# Fitting a minibinder to a Streptomyces DUF7683 domain

How can a helical protein grip a surface where aromatic and aliphatic side chains lie among carboxylates and exposed backbone? Covering the nonpolar groups releases water favorably, but polar groups covered along with them need new partners. This site on a DUF7683 domain-containing protein from Streptomyces poses that problem for a 79-residue minibinder.

Target sequence: MGSTHYTVTAYPKDSDFPAGETELTDADPAFLAGLFGIPVERFVDVYPMDAGHMAVLERTAGLAFDPAVYDYFLEVTAG

Starting binder: SMSPENYEILATRMHRTDPDLYRRVAAQLLGPDYPDASPAELVRRVVIESGDRIAKNLLEANLRKFVLQTDPELWRAAQ

Here is the predicted structure of the unmutated complex.
Amino acid sequence: MGSTHYTVTAYPKDSDFPAGETELTDADPAFLAGLFGIPVERFVDVYPMDAGHMAVLERTAGLAFDPAVYDYFLEVTAG
Amino acid sequence: SMSPENYEILATRMHRTDPDLYRRVAAQLLGPDYPDASPAELVRRVVIESGDRIAKNLLEANLRKFVLQTDPELWRAAQ
Repeated sequence: MGSTHYTVTAYPKDSDFPAGETELTDADPAFLAGLFGIPVERFVDVYPMDAGHMAVLERTAGLAFDPAVYDYFLEVTAG
Repeated sequence: SMSPENYEILATRMHRTDPDLYRRVAAQLLGPDYPDASPAELVRRVVIESGDRIAKNLLEANLRKFVLQTDPELWRAAQ
């Protein structure tokens, strides 16, 4: 139970401003780190999401992605 | 969107305040051989020269995460 937070941030492809943020409140740190191919003890930064990441998180966390409109990043924040 | 000058101000603050984070961000954006790129070089390559929207937004997301946590007035001023 750390104070680590995981947030998905959306950036519209036609703008430099982020459009929205969604916190993953039920996320398992080891699962997310494994999805990104990063050891959990180094999983502390900001990472671009690809189609594989999005497909997994749609299934496991119920997130909705629109990659034709947005670029997405996973942000890890120690709190 | 932020001007290149404002990106450099924020990157300089990160470089001075959290050099380990800065080195990870520089390596992520420029490659593993460039963790010690100066803030000016990082901004020049990522914001001015690359035309790579994902890289620019990744830099911005890292700066936003860091600066909001350490000096939110500076973040607002850079907008």

Structures and outcomes alike are computed, not measured: each effect on binding reflects how a model judges the predicted interface. Every design is made from, and compared with, the incumbent, meaning the best design so far. All edits are in the binder, and target residues are always identified as such.

## Design 1

Should p.Arg53His and p.Asn57Tyr go into the affinity-maturation round?

Prediction: No; they seem to undermine binding severely. In the starting binder's helix 4, Arg53 forms a salt bridge with target Asp71 and a hydrogen bond to the backbone of target Lys13, while Asn57 rests against target Tyr11 and Phe73. The edited binder cannot be placed reliably, so its contacts offer no explanation. The starting binder remains the incumbent.

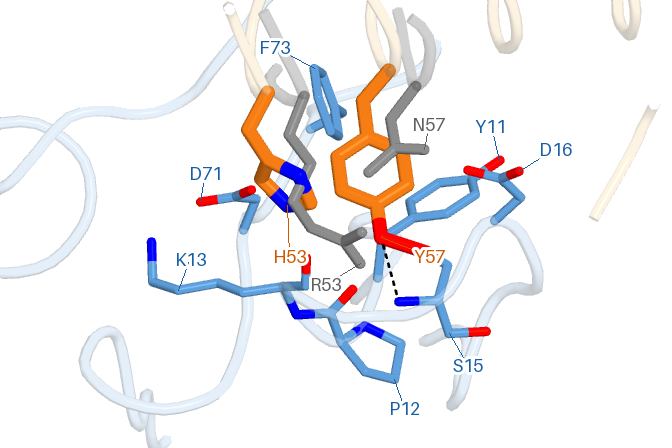
Edits p.Arg53His and p.Asn57Tyr near target Tyr11, Lys13, Asp71 and Phe73, with old side chains gray, new ones orange and target residues blue. In every panel, a dashed line is a polar contact in that particular model; some don't hold up in repeat predictions, and the text doesn't count them.

## Design 2

Is the pair p.Asn57Leu and p.Val67Phe deleterious to binding?

Prediction: No; it is expected to be advantageous. Leu57 covers target Tyr11 and Phe73 as asparagine does, but a nonpolar side chain plausibly suits those rings better than an amide that must shed water. Position 67, also in helix 4, has no lasting target contact before or after, though an indirect contribution remains possible. Ser1 loses its hydrogen bond to target Asp16, and Ala61 eases away from target Tyr11. Both edits carry forward.

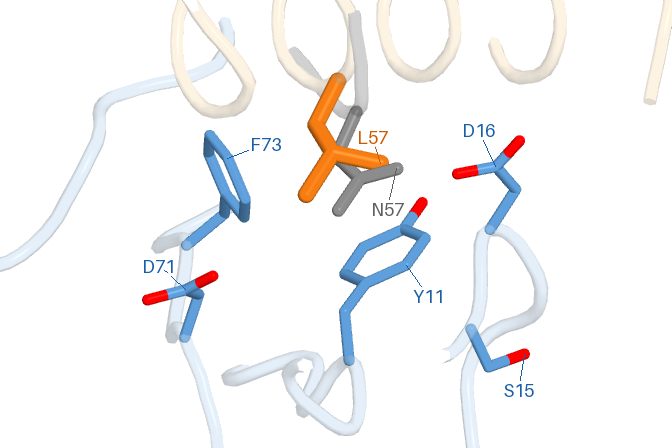
Edit p.Asn57Leu beside target Tyr11 and Phe73.

## Design 3

If you try p.Arg24Tyr with p.Lys65Trp, what outcome do you anticipate?

Prediction: A steep decline in modelled binding, so the incumbent stays. Arg24 in helix 2 pairs with target Asp45, and Lys65 in helix 4 donates hydrogen bonds to the target backbone at Val44 and Val76. With both flexible cations replaced by bulky rings, no trustworthy arrangement of the complex emerges, and neither edit can be singled out.

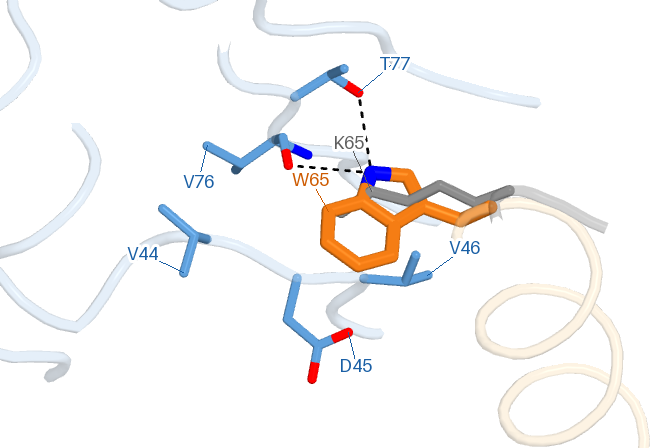
Edit p.Lys65Trp beside target Val44, Val46 and Val76.

## Design 4

Do p.Leu21Met, p.Arg24Gly and p.Ala61Gln reduce the binder's affinity?

Prediction: Yes; computed affinity falls sharply, and none is kept. In helix 2, Gly24 gives up the salt bridge to target Asp45, and Met21 loses leucine's faint contact with that residue. In helix 4, Gln61 presses on target Tyr11, Val46 and Phe73, where alanine only grazes the surface. Lost charge pairing or a crowded polar amide could be responsible.

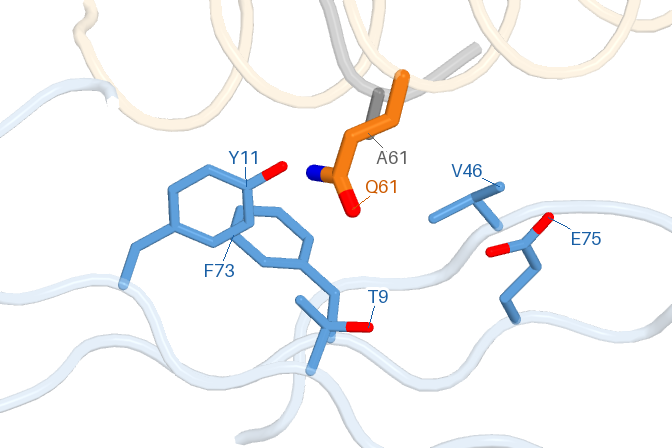
Edit p.Ala61Gln among target Tyr11, Val46 and Phe73.

## Design 5

How, do p.Arg24Tyr, p.Glu60Arg and p.Ala61Leu change binding?

Prediction: They greatly erode modelled binding and are dropped. Tyr24 offers target Asp45 a hydrogen bond in place of a salt bridge. Arg60, in helix 4, removes a negative charge near target Asp16 but makes little contact. Leu61 lies against target Tyr11, Val46 and Phe73, while the binder's Gln28 and Asn62 lose hold of target Val46, suggesting that the added bulk displaces its neighbors.

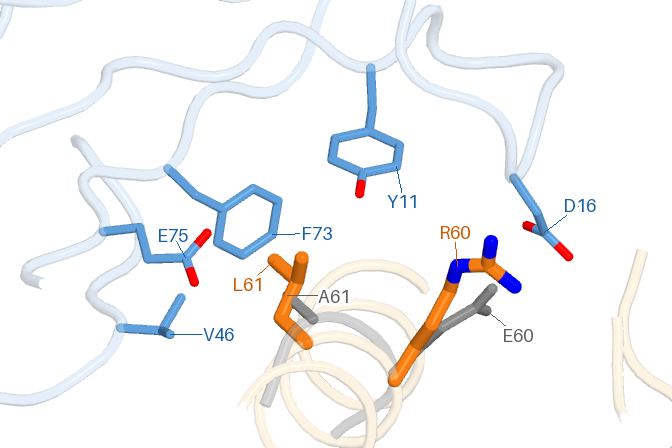
Edits p.Glu60Arg and p.Ala61Leu near target Tyr11, Asp16, Val46 and Phe73.

## Design 6

Do p.Leu21Ala, p.Tyr34Met and p.Glu60Tyr belong in the affinity-maturation round?

Prediction: Yes; they seem to boost binding. Glu60 holds a negative charge close to target Asp16, whereas neutral Tyr60 settles against target Tyr11. Relief of repulsion and aromatic packing are plausible causes, although this edit is not tested alone. Neither Ala21 nor the loop residue Met34 maintains a target contact. Elsewhere, Arg24 gains contact with target Val44, and Arg64 with target Pro18. All three edits join the incumbent.

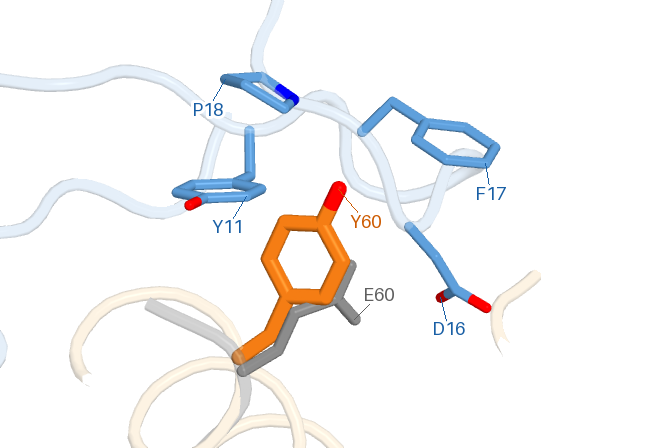
Edit p.Glu60Tyr near target Tyr11, Asp16 and Phe17.

## Design 7

Is combining p.Arg24His with p.Arg53Asp deleterious to binding?

Prediction: Yes, strongly so in the model; the incumbent stands. Its Arg53 bridges to target Asp16 and Asp71 and hydrogen-bonds to the target backbone at Pro12, Lys13 and Ser15. Asp53, short and negatively charged, keeps none of this network. His24 hydrogen-bonds to target Asp45 but lacks the salt bridge, so charge pairing suffers at both positions.

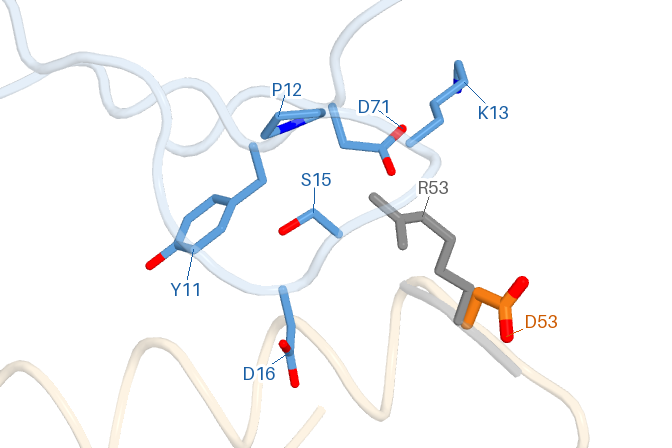
Edit p.Arg53Asp near target Pro12, Lys13, Ser15, Asp16 and Asp71.

## Design 8

What would you anticipate for binding from p.Arg24Asn, p.Arg53Trp and p.Leu57Lys?

Prediction: A large computed decline, and nothing carries forward. Trp53 exchanges arginine's polar network for contact with target Ser15, and Asn24 offers target Asp45 only a hydrogen bond. Lys57 stays against the target's rings and takes over some of Arg53's partners, target Asp71 and the backbone of target Pro12. Supplying a cation from this nearby position apparently cannot make up the losses.

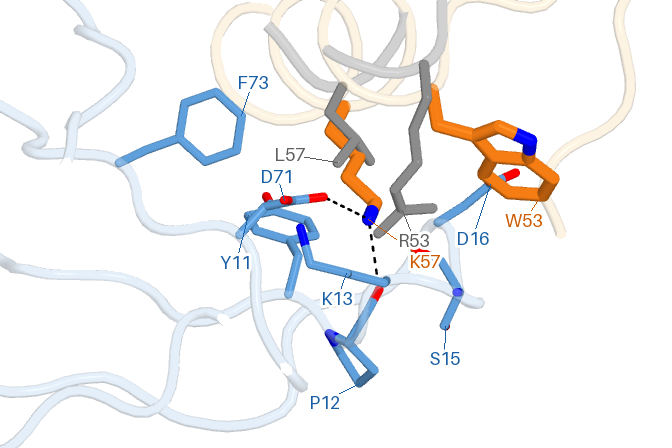
Edits p.Arg53Trp and p.Leu57Lys near target Pro12, Ser15, Asp71 and Phe73.

## Design 9

Do p.Ser1Trp and p.Arg53Tyr lower affinity for the target?

Prediction: Yes; modelled affinity decreases, and the incumbent is retained. At the binder's N-terminus, Trp1 spreads along target Asp14, Ser15 and Asp16, where serine meets only the last. Tyr53 hydrogen-bonds to target Asp71 but forfeits arginine's salt bridges and backbone bonds. New hydrogen bonds from Met2 and Tyr60 to target Asp16 may cushion the loss.

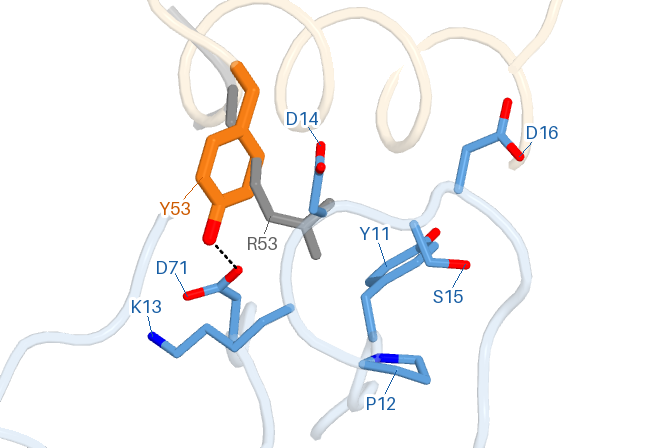
Edit p.Arg53Tyr near target Asp14, Asp16 and Asp71.

## Design 10

Briefly, what do p.Ile54Met and p.Ala61Ile do to binding?

Prediction: They are expected to erode it badly and are set aside. In helix 4, Met54 retains isoleucine's contacts with target Asp71 and Phe73. Ile61 engages target Tyr11, Val46, Phe73 and Glu75 more fully than alanine, yet Arg24, Tyr60 and Arg64 each lose packing elsewhere. As with glutamine and leucine, a larger residue at 61 may disturb how the helix sits.

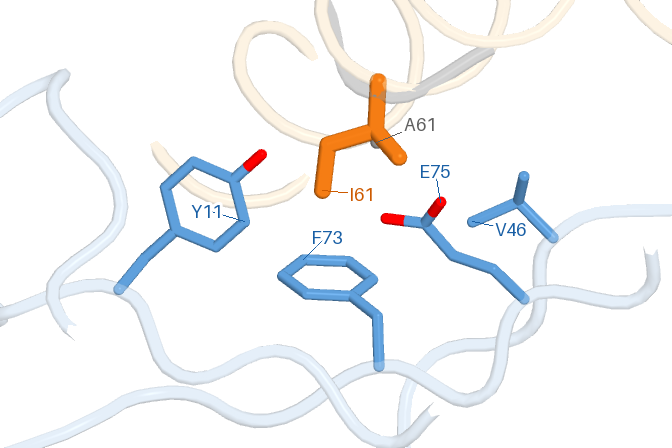
Edit p.Ala61Ile among target Tyr11, Val46, Phe73 and Glu75.

## Design 11

Should affinity maturation take up p.Ser1Ile and p.Arg24Asn?

Prediction: No; they seem to undermine binding substantially. Ile1 only brushes target Asp16, against which serine rests. Asn24 hydrogen-bonds to target Asp45 but loses the salt bridge and the packing against target Val44 and Asp45. Every replacement of Arg24 so far accompanies a large setback, suggesting that its reach and charge matter.

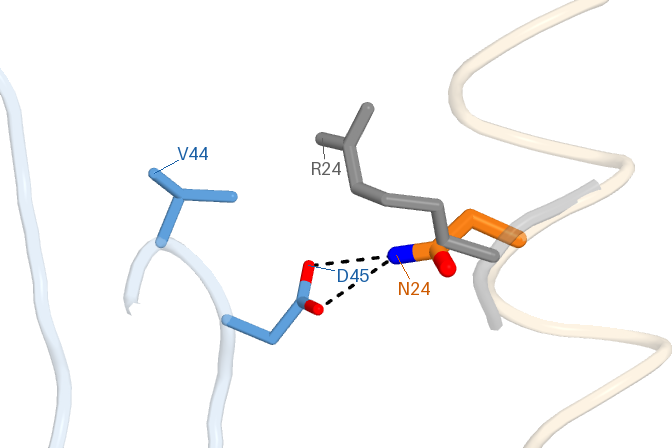
Edit p.Arg24Asn beside target Val44 and Asp45.

## Design 12

Are p.Leu57Tyr, p.Leu58Glu and p.Arg64Ile together deleterious to binding?

Prediction: Yes; the computed harm is large, so the incumbent holds. All three lie in helix 4. Glu58 keeps contact with target Pro48 but loses target Val46 and Phe73, a nonpolar surface ill suited to a carboxylate. Ile64 abandons arginine's salt bridge to target Glu21 and its contact with target Pro18. Tyr57 adds hydrogen bonds to target Ser15 and Asp16, but Arg53 loses its salt bridge to the latter.

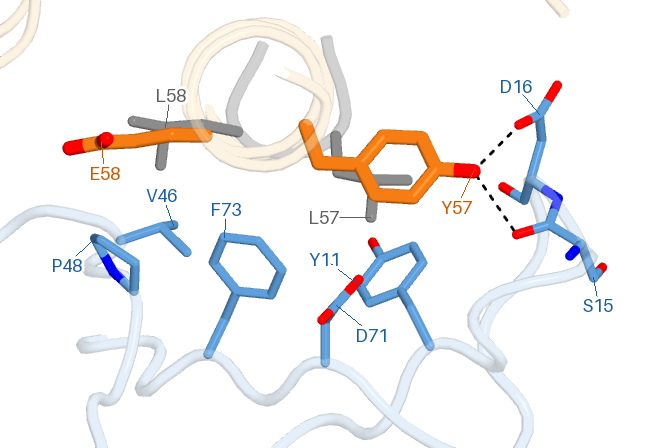
Edits p.Leu57Tyr and p.Leu58Glu near target Asp16, Val46, Pro48 and Phe73.

## Design 13

If you introduce p.Thr17Asp and p.Asn62Ser, what do you expect for binding?

Prediction: An improvement in modelled binding, and both edits enter the incumbent. Position 17, in helix 1, has no persistent target contact as either residue. In helix 4, Asn62 leans on target Val46, which the smaller Ser62 scarcely reaches. The contacts do not explain the gain.

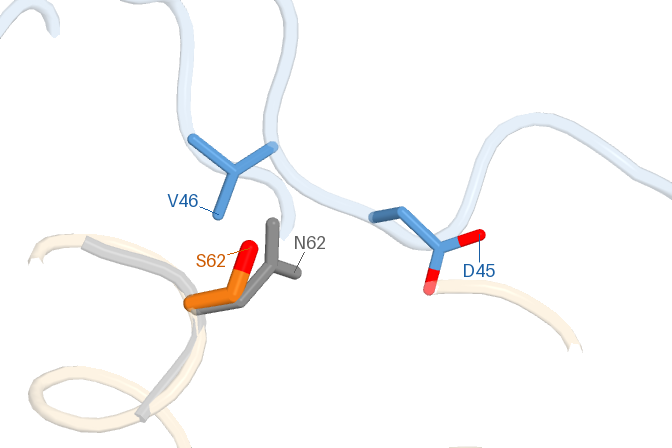
Edit p.Asn62Ser near target Asp45 and Val46.

## Design 14

Does pairing p.Ser62Val with p.Lys65Trp reduce affinity?

Prediction: Yes; affinity seems to decrease, and neither edit is kept. Val62 restores closer contact with target Val46. Trp65 lies against target Asp45 and Val46 and still bonds to the backbone of target Val76, but loses lysine's bond to target Val44. The extra packing may not repay the loss of the ammonium group, which can donate hydrogen bonds in several directions.

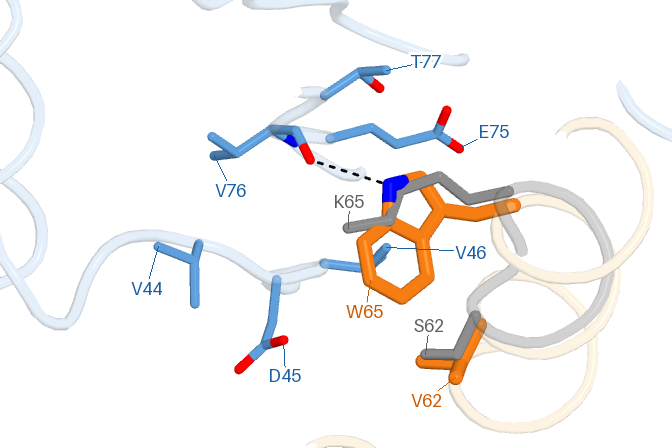
Edits p.Ser62Val and p.Lys65Trp near target Val44, Val46 and Val76.

## Design 15

In short, how do p.Leu58Val and p.Lys65His alter binding?

Prediction: They sharply erode computed binding, leaving the incumbent in place. The shorter Val58 still meets target Pro48 and Phe73 but no longer reaches target Val46. His65 keeps the backbone bond to target Val76 and gains a bond to target Thr77, while losing that to target Val44. Either thinner nonpolar cover or altered hydrogen bonding could be responsible.

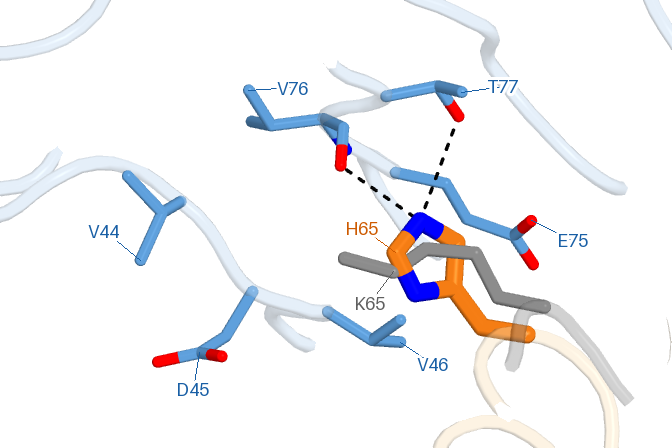
Edit p.Lys65His near target Val44, Val76 and Thr77.

## Design 16

Should p.Ile54Ser and p.Lys65Glu go forward into affinity maturation?

Prediction: No; they are expected to weaken binding greatly. Ser54 merely skims target Phe73, whereas isoleucine covers both that ring and target Asp71. Glu65 contacts target Val46 and Thr77, but a carboxylate cannot donate lysine's hydrogen bonds to backbone carbonyls. Both losses plausibly contribute.

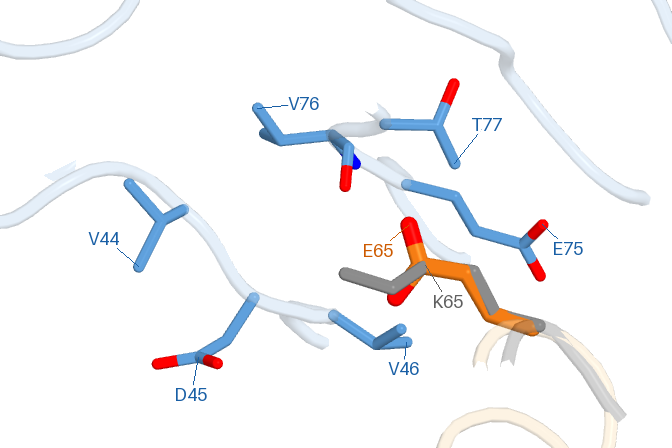
Edit p.Lys65Glu near target Val44, Val46, Val76 and Thr77.

## Design 17

Is p.Arg53Met with p.Ile54Asn harmful to binding?

Prediction: Yes, severely in the model, and the incumbent is unchanged. Met53 is long but uncharged, and contact with target Asp14 replaces arginine's whole polar network. Asn54 loses target Phe73 and hardly meets target Asp71. Added packing by Leu57 and Tyr60 apparently falls well short of compensating.

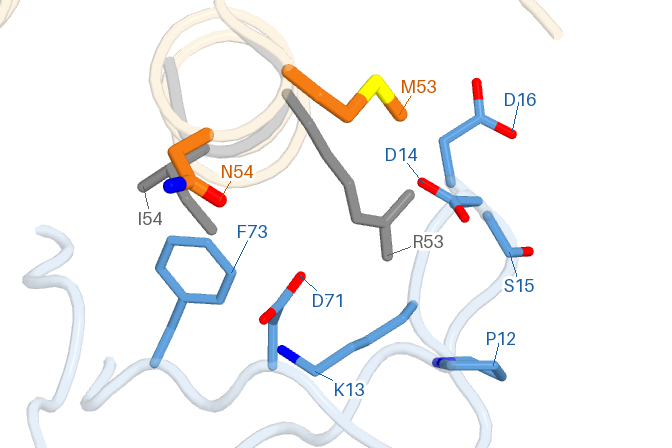
Edits p.Arg53Met and p.Ile54Asn near target Asp14, Asp71 and Phe73.

## Design 18

Do p.Ser1Arg and p.Lys65Met reduce the binder's affinity for the target?

Prediction: Yes; computed affinity drops, so neither is adopted. Arg1 turns serine's contact with target Asp16 into a salt bridge. Met65 lies along target Asp45, Val46, Glu75 and Thr77 but cannot supply lysine's backbone hydrogen bonds. Once more, broader packing seems a poor substitute for them.

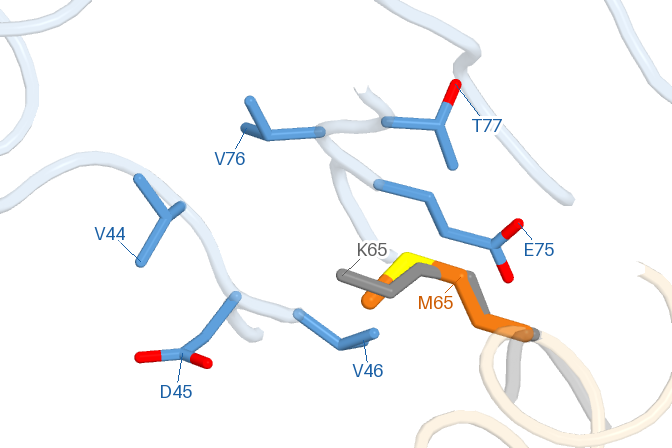
Edit p.Lys65Met among target Asp45, Val46, Glu75 and Thr77.

## What this target wants

The best overall is design 13, predicted to bind far better than the starting binder. It carries p.Thr17Asp, p.Leu21Ala, p.Tyr34Met, p.Asn57Leu, p.Glu60Tyr, p.Asn62Ser and p.Val67Phe.

Final binder: SMSPENYEILATRMHRDDPDAYRRVAAQLLGPDMPDASPAELVRRVVIESGDRIAKLLLYASLRKFFLQTDPELWRAAQ

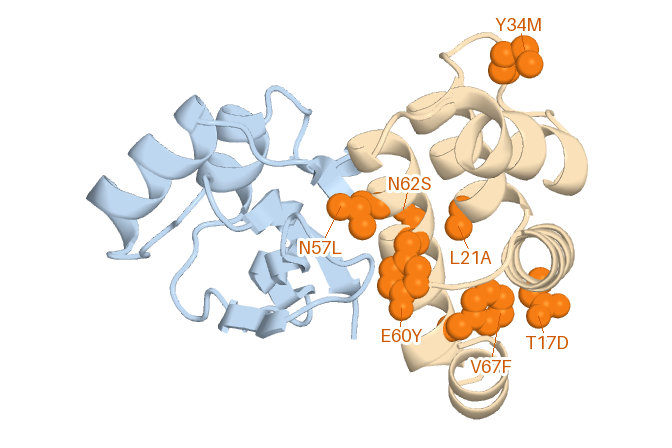
The whole final complex, with the target pale blue, the binder pale orange and side chains that differ from the start as orange spheres.

Because every design combines edits, preferences at single positions are inferences. The predictions favor a nonpolar center on helix 4, with Ile54, Leu57 and Leu58 covering the patch formed by target Tyr11, Val46, Pro48 and Phe73. Beside it, they favor a neutral aromatic at 60, against target Tyr11 and Phe17, a small residue at 61 and, less certainly, another at 62.

Around that center they favor long cations: Arg24 for target Asp45, Arg53 for target Asp16, Asp71 and the nearby backbone, Lys65 for the target backbone at Val44 and Val76, and, on thinner evidence, Arg64 for target Glu21. The binder's Gln28 and Gln69, never edited, add hydrogen bonds to the target backbone at Val46 and Ala78, respectively.

The predictions disfavor polar or shortened side chains at 54 and 58, an acid at 60, bulk at 61, and trading the cations' salt bridges and backbone hydrogen bonds for extra packing.